Replacing residues in an antibody Fv against a cupredoxin-like protein

The target was an EfeO-type cupredoxin-like domain-containing protein from Pseudomonadota.

Target sequence: MTFPKILAVAFATAVLAGAAQAADLPTFQLEMADGVLKPSRIEVPAGQRIKIEVRNTGRGAVEFESVQLRKEKVLAPGAESFVVIAPLSPGEYKFFDDFHQQAQGVIVAK

Starting Fv, numbered sequentially along each chain: VH: QVQLVQSGAEVKKPGASVKVSCKASGYTSPTDIIHWVRQAPGQGLEWMGRILVGYDNTKYAPRLQDRVTMTRDTSTSTVYMELSSLRSEDTAVYYCARQRGISMAYWGQGTTVTVSS VL: DVVMTQSPLSLPVTLGQPASISCKSSQSLDDSNRYSSLNWFQQRPGQSPRRLIYWLDDRSSGVPDRFSGSGSGTDFTLKISRVEAEDVGVYYCMQKTGQLFTFGQGTRLEIK

All structures and changes in binding described here were computed, and none was confirmed by measurement.

Round 1 made two replacements in CDR-H3 of the starting design, VH G101S and VH I102G. Predicted binding was much weaker. VH I102 had rested against target E65 and E72, with VH G101 just grazing E72, and the variant could not be placed reliably on the target. Glycine removed the isoleucine's packing surface while serine restricted the backbone next door, but neither could be blamed alone. The starting design remained the incumbent.

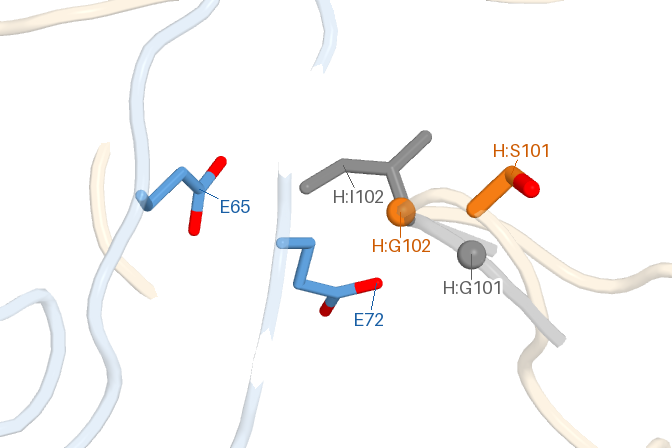
VH G101S and I102G near target E65 and E72, with old side chains in gray, new ones in orange and target residues in blue. Here and below, any dashes link polar atoms that lie close in one sampled model; only those that persist from model to model count as bonds in the text.

Round 2 paired VL K96N with VL G98V in CDR-L3, a change computed to be highly unfavorable. VL K96 had formed salt bridges with target E63, E65 and D98, whereas VL G98 only brushed target D98 and Q101. No dependable binding mode emerged. A short, neutral asparagine cannot balance clustered carboxylates as lysine can, which made the lost charge a plausible cause.

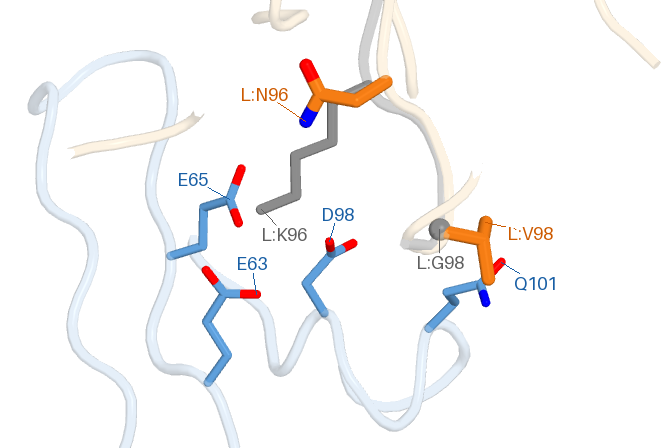
VL K96N and G98V superimposed on the earlier pose, with target E63, E65, D98 and Q101.

In round 3, VH L52I and VL K96R were predicted to destabilize the complex severely. VH L52 had made only glancing contact with target A61, V74 and F99, and the variant's position was too uncertain to assign new contacts. Arginine kept the positive charge, so its broader tip may have fitted poorly among the target's acids, although the branched isoleucine could also have contributed.

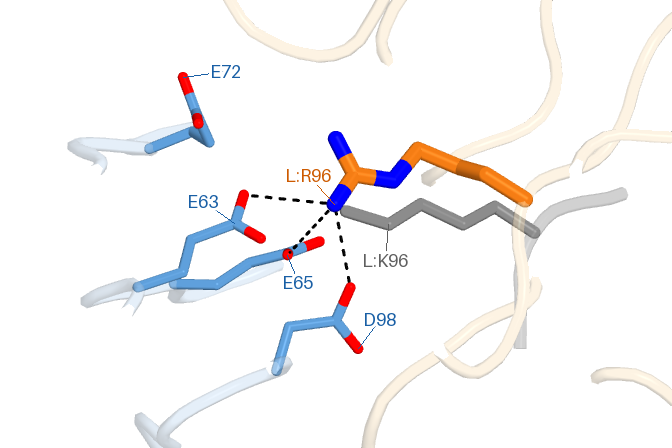
VL K96R among target E63, E65, E72 and D98.

Round 4 introduced VL R34E and VL W55E, and predicted binding became far weaker. VL R34 had no persistent partner, but VL W55 in CDR-L2 had lain against target E65, V67 and R70 and made a backbone hydrogen bond with R70. The model gave no trustworthy arrangement. Trading a broad aromatic ring for a negative charge near target E65 probably cost packing and added repulsion.

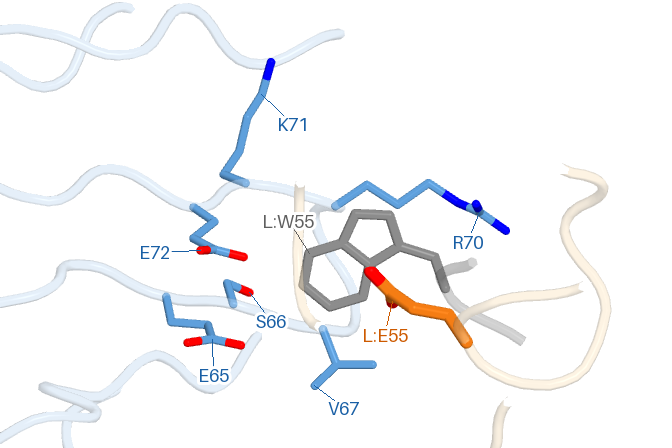
VL W55E beside target E65, V67, R70 and E72.

Round 5 combined VH Y55K with VL R34E and left predicted binding about the same. VH Y55 in CDR-H2 had covered target A76 and P77, while lysine reached only A76. VH T31 lost its packing on target L75 and A76, perhaps offset by VH I33 meeting target V74 and VH L52 meeting A76. VL E34 found no steady partner, and its tolerance here pointed to W55E as the likelier problem in round 4. The incumbent stayed.

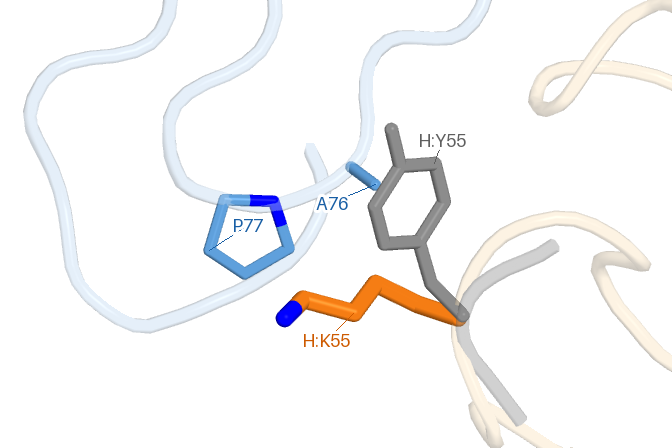
VH Y55K near target A76 and P77, with the old binder superimposed on the new pose.

The replacements in round 6, VL D57Y and VL G98S, were computed to be unfavorable. The serine gained a hydrogen bond to target Q101, but the tyrosine gave up the aspartate's salt bridge with target R70 and made no lasting contact. VL W55 also lost its backbone hydrogen bond with R70. The hold on that arginine apparently mattered more than the new polar contact.

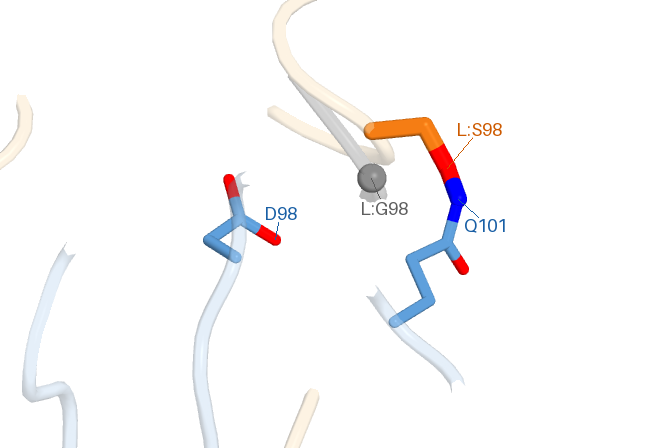
VL G98S with target D98 and Q101.

With VH I102Y and VL R34Y in round 7, predicted binding was much weaker. The isoleucine had sat against target E65 and E72, and the VL arginine had been unengaged. A large, rigid tyrosine may have been hard to fit at VH 102, but without a reliable model of the complex this remained a guess.

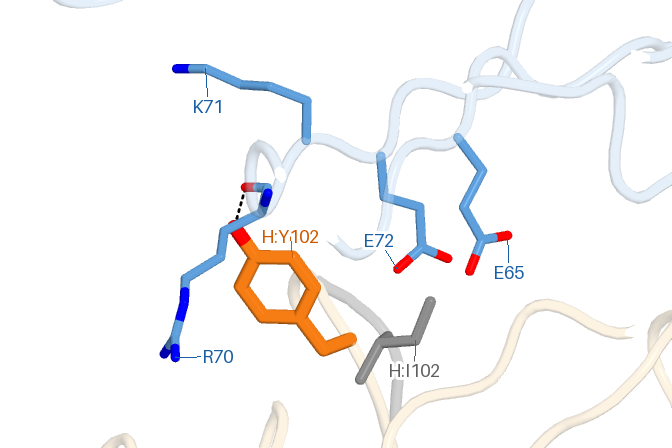
VH I102Y beside target E65, R70, K71 and E72.

Round 8 tried VH T31L and VL R34F, which were predicted to destabilize the complex. In CDR-H1, leucine kept the threonine's contacts with target V74 and A76 but lost L75. The phenylalanine found new packing on target K94 and Q104, while VL K96 lost its salt bridge to target E63. The added hydrophobic contact seemed too little to cover these losses.

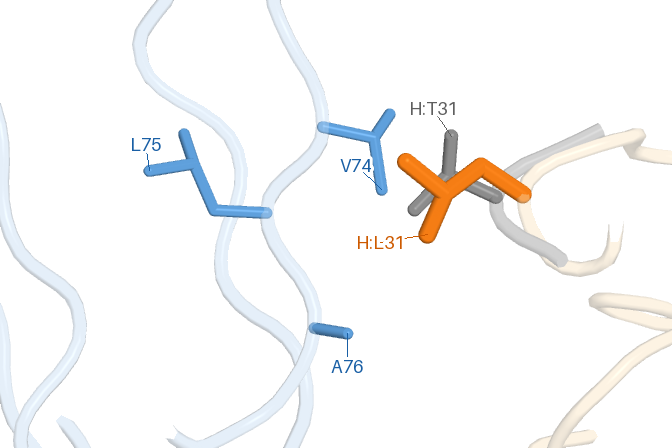
VH T31L with target V74, L75 and A76.

Round 9 brought VL W55Y together with VL G98R, and the computed effect was strongly unfavorable. The variant had no well-defined placement. Tyrosine, though aromatic, may not have spanned target E65, V67 and R70 as tryptophan had. Equally, a long arginine may have crowded the spot where glycine had skimmed target D98 and Q101.

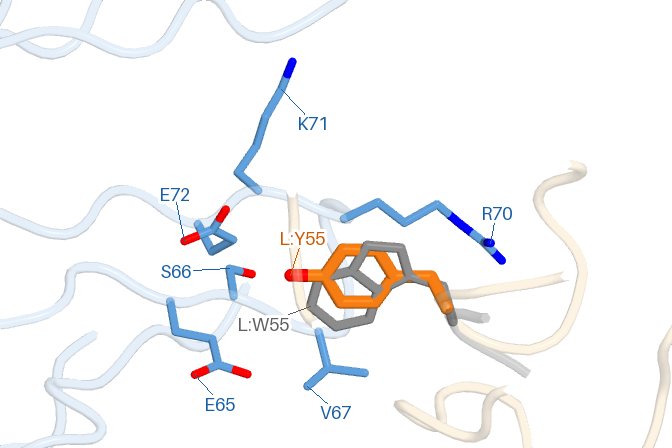
VL W55Y near target E65, V67, R70 and E72.

In round 10, VH T31V and VH I102G were computed to be roughly neutral. Valine reduced the packing on target V74, L75 and A76 to a light touch on V74, and glycine only grazed target E72. The binder shifted, however, bringing VH I33 onto target V74 and letting VH Q99 hydrogen bond to E72, which may have compensated. The isoleucine was thus dispensable in this setting, suggesting that round 1 had reflected G101S or that particular pairing. The incumbent was kept.

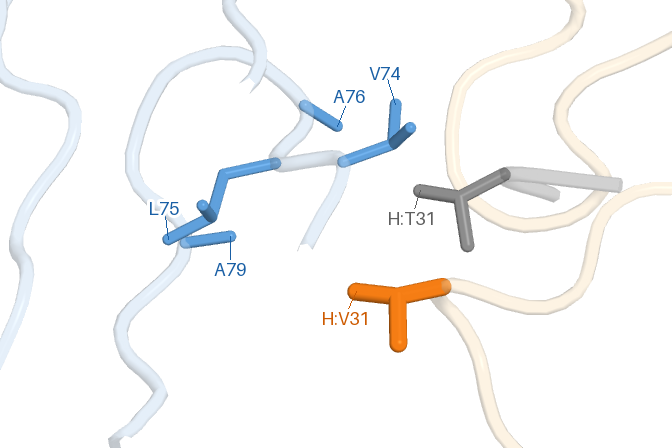
VH T31V with target V74, L75, A76 and A79.

Round 11 joined VH T31L to VL Y35R and gave weaker predicted binding. VL Y35 in CDR-L1 had leaned on target F96 and Q104 and hydrogen bonded to Q104, a mixed role that a flexible, charged arginine might fill poorly. The new contacts could not be established, and the leucine, shared with round 8, could also have been responsible.

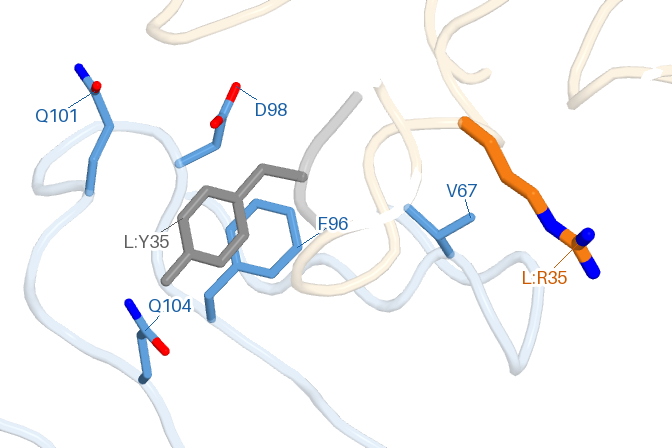
VL Y35R superimposed on the earlier pose, with target V67, F96, D98, Q101 and Q104.

VL R34W and VL K96H, in round 12, were predicted to destabilize the complex. Tryptophan engaged target V67 and F96 where arginine had held nothing, and VH L52 settled onto target F99 as VH T31 left target L75. The histidine, shorter than lysine and mostly neutral, exchanged the salt bridges for faint contact with target E65 and D98. Extra packing appeared to be a poor substitute for charge pairing.

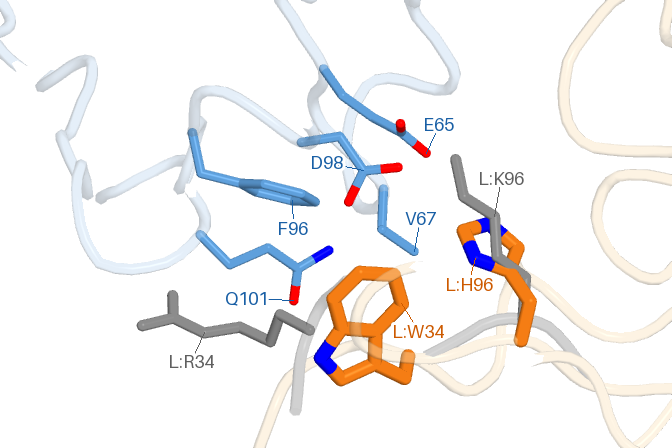
VL R34W and K96H near target E65, V67, F96 and D98, with the old binder superimposed on the new pose.

Round 13 made the replacements VH Q99R and VL R34G, and predicted binding was stronger. VH Q99 in CDR-H3 had scarcely reached target E63 and E72, whereas the longer, positively charged arginine formed salt bridges with both. VL 34 had no steady contact before or after. The salt bridges were the likelier explanation, although glycine might have helped by letting CDR-L1 adjust. This variant became the incumbent, carrying both replacements forward.

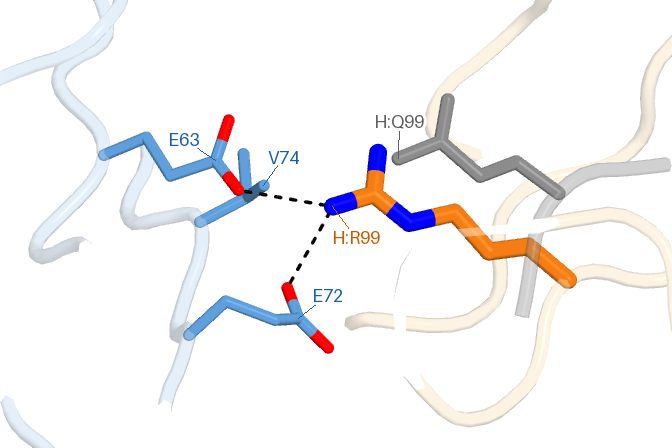
VH Q99R with target E63, E72 and V74.

Round 14 added VH G54L and VL S36L to the new incumbent, a step computed to be unfavorable. VH 54 had no stable target contact either way. VL L36 pressed on target V67, which the serine had only brushed, but other contacts present in the incumbent disappeared: VL D31 left V67, and VL N33 and Y35 lost hydrogen bonds to target Q68. The bulkier side chain may have displaced its neighbors in CDR-L1.

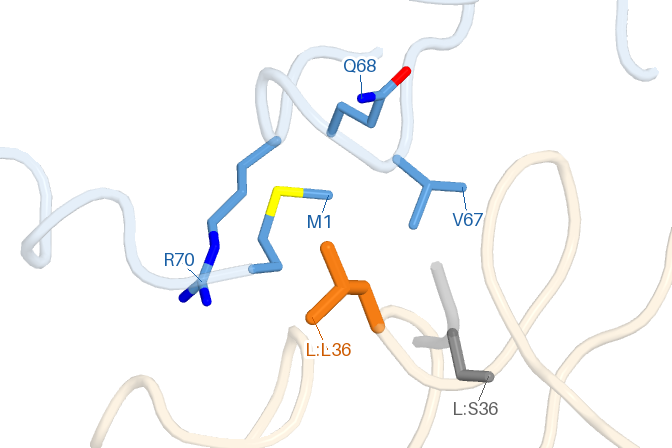
VL S36L near target V67, Q68 and R70.

In round 15, VH G101K and VH I102H were predicted to stabilize the complex greatly. The isoleucine had simply rested on target E72, and histidine kept that packing while adding both side-chain and backbone hydrogen bonds to it. The lysine, like the glycine before it, hardly touched E72, though its charge may have suited the acidic surroundings. Elsewhere, VL N33 gained a hydrogen bond to the backbone of target E92, VL W55 gained packing on target E65, and VL K96 lost its salt bridge to target E63. The contacts pointed toward the histidine, but the credit belonged to the pair, and both entered the new incumbent.

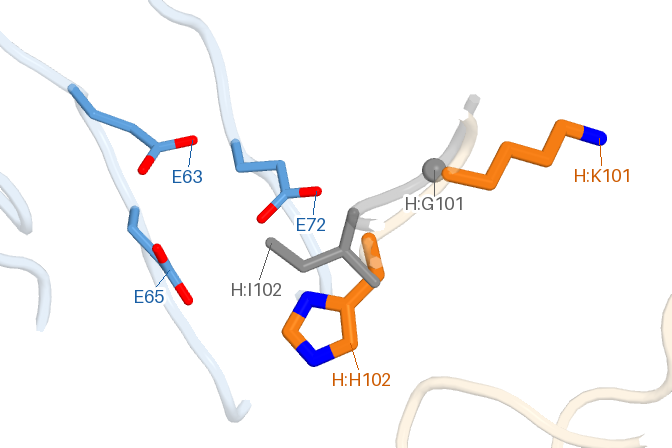
VH G101K and I102H with target E63, E65 and E72.

Round 16 tested VH R99H with VL S32Y, and predicted binding came out weaker. Histidine reduced the arginine's salt bridges with target E63 and E72 to a hydrogen bond with E72. The tyrosine traded the serine's hydrogen bond to target K94 for packing on target K94, F95, F96 and Q104, plus hydrogen bonds to the backbone of F95 and G105. VL K96 picked up salt bridges to target E63 and E72, while VL N33 lost its bond to target E92. That these gains fell short suggested that the charge at VH 99 was valuable, though a cost from the tyrosine could not be excluded.

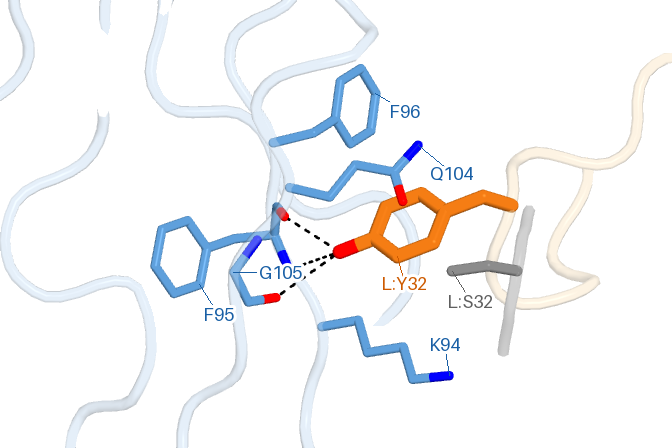
VL S32Y beside target K94, F95, F96, Q104 and G105.

Round 17 combined the reversion VH H102I with VL S60D and was computed to be unfavorable. Isoleucine retained the packing and backbone hydrogen bond with target E72 but could not supply the side-chain hydrogen bond. VL N33 again lost its bond to target E92, and VL 60 had no steady contact in either form. Since VH K101 was still present, this supported a contribution from the histidine itself, with the caveat that an added aspartate might be unwelcome near an acidic surface.

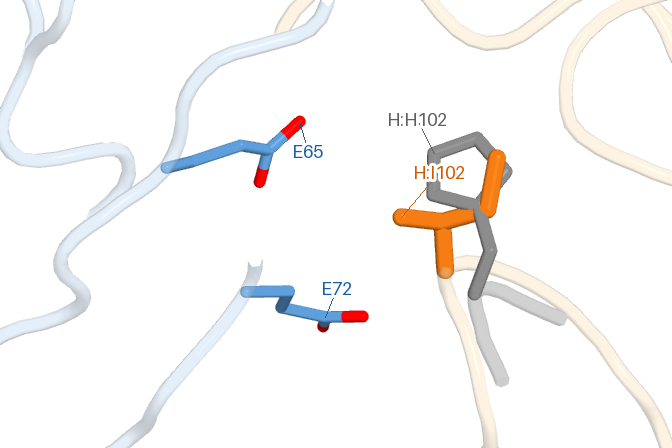
VH H102I with target E65 and E72.

In round 18, VH K101R and VL K96W made predicted binding far weaker. VH K101 had been only marginally in touch with target E72, while VL K96 had bridged to target E65 and D98. No reliable complex was obtained. Putting a bulky, uncharged ring between those carboxylates was the more probable cause, and the incumbent stood.

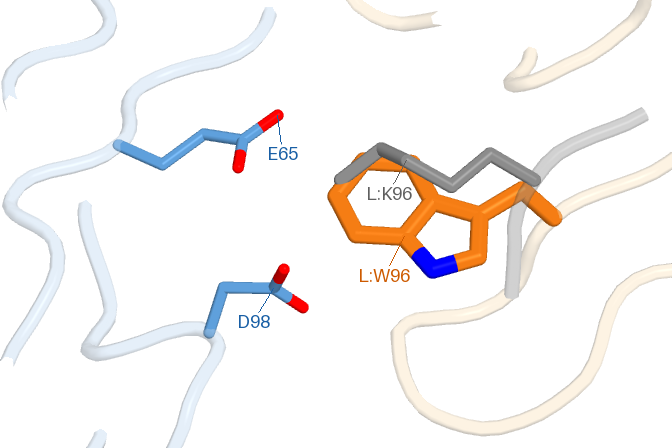
VL K96W beside target E65 and D98.

The best design overall came from round 15 and carried VH Q99R, VH G101K, VH I102H and VL R34G. Its predicted binding was much stronger than that of the starting Fv, and its interface was modelled with confidence.

Final sequence: VH: QVQLVQSGAEVKKPGASVKVSCKASGYTSPTDIIHWVRQAPGQGLEWMGRILVGYDNTKYAPRLQDRVTMTRDTSTSTVYMELSSLRSEDTAVYYCARRRKHSMAYWGQGTTVTVSS VL: DVVMTQSPLSLPVTLGQPASISCKSSQSLDDSNGYSSLNWFQQRPGQSPRRLIYWLDDRSSGVPDRFSGSGSGTDFTLKISRVEAEDVGVYYCMQKTGQLFTFGQGTRLEIK

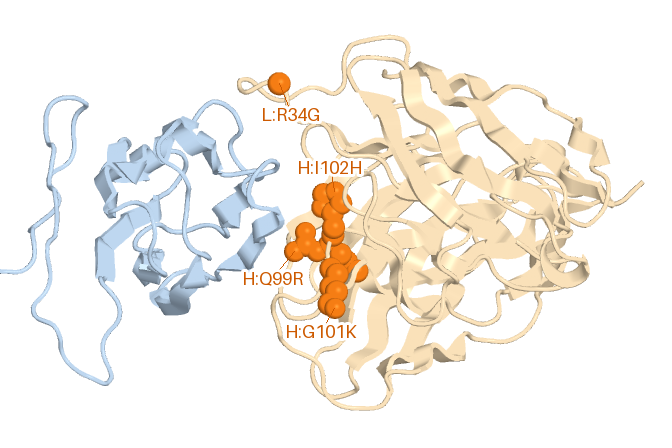
The whole final complex, with the target in pale blue, the binder in pale orange and side chains that differ from the start as orange spheres.

The predictions favored a binder that met the target's acidic patch of E63, E65, E72 and D98 with well-placed positive charges and hydrogen bond donors. That meant arginine at VH 99 for target E63 and E72, histidine at VH 102 for E72, lysine at VL 96 for E65 and D98, and glutamine at VL 99 for E63 and D98. Target R70 called for the opposite charge, supplied by VL D57 and D58, alongside the broad ring of VL W55. Around this core, VH T31 and Y55 covered target V74, A76 and P77 and tolerated some change, VH L52 and N57 rested on target F99, and polar residues in CDR-L1 engaged target V67, Q68, E92 and K94. VH K101 and VL G34 accompanied the gains, but their own contributions were never isolated.

The predictions disfavored every variant that replaced VL K96 or VL W55, even conservatively, though each also carried a second replacement. They likewise argued against giving up the charge at VH 99 or VL 57, and against bulky side chains in CDR-L1 when existing salt bridges or hydrogen bonds were lost along the way. On this target, matching charges and preserving polar contacts appeared to count for more than adding hydrophobic surface.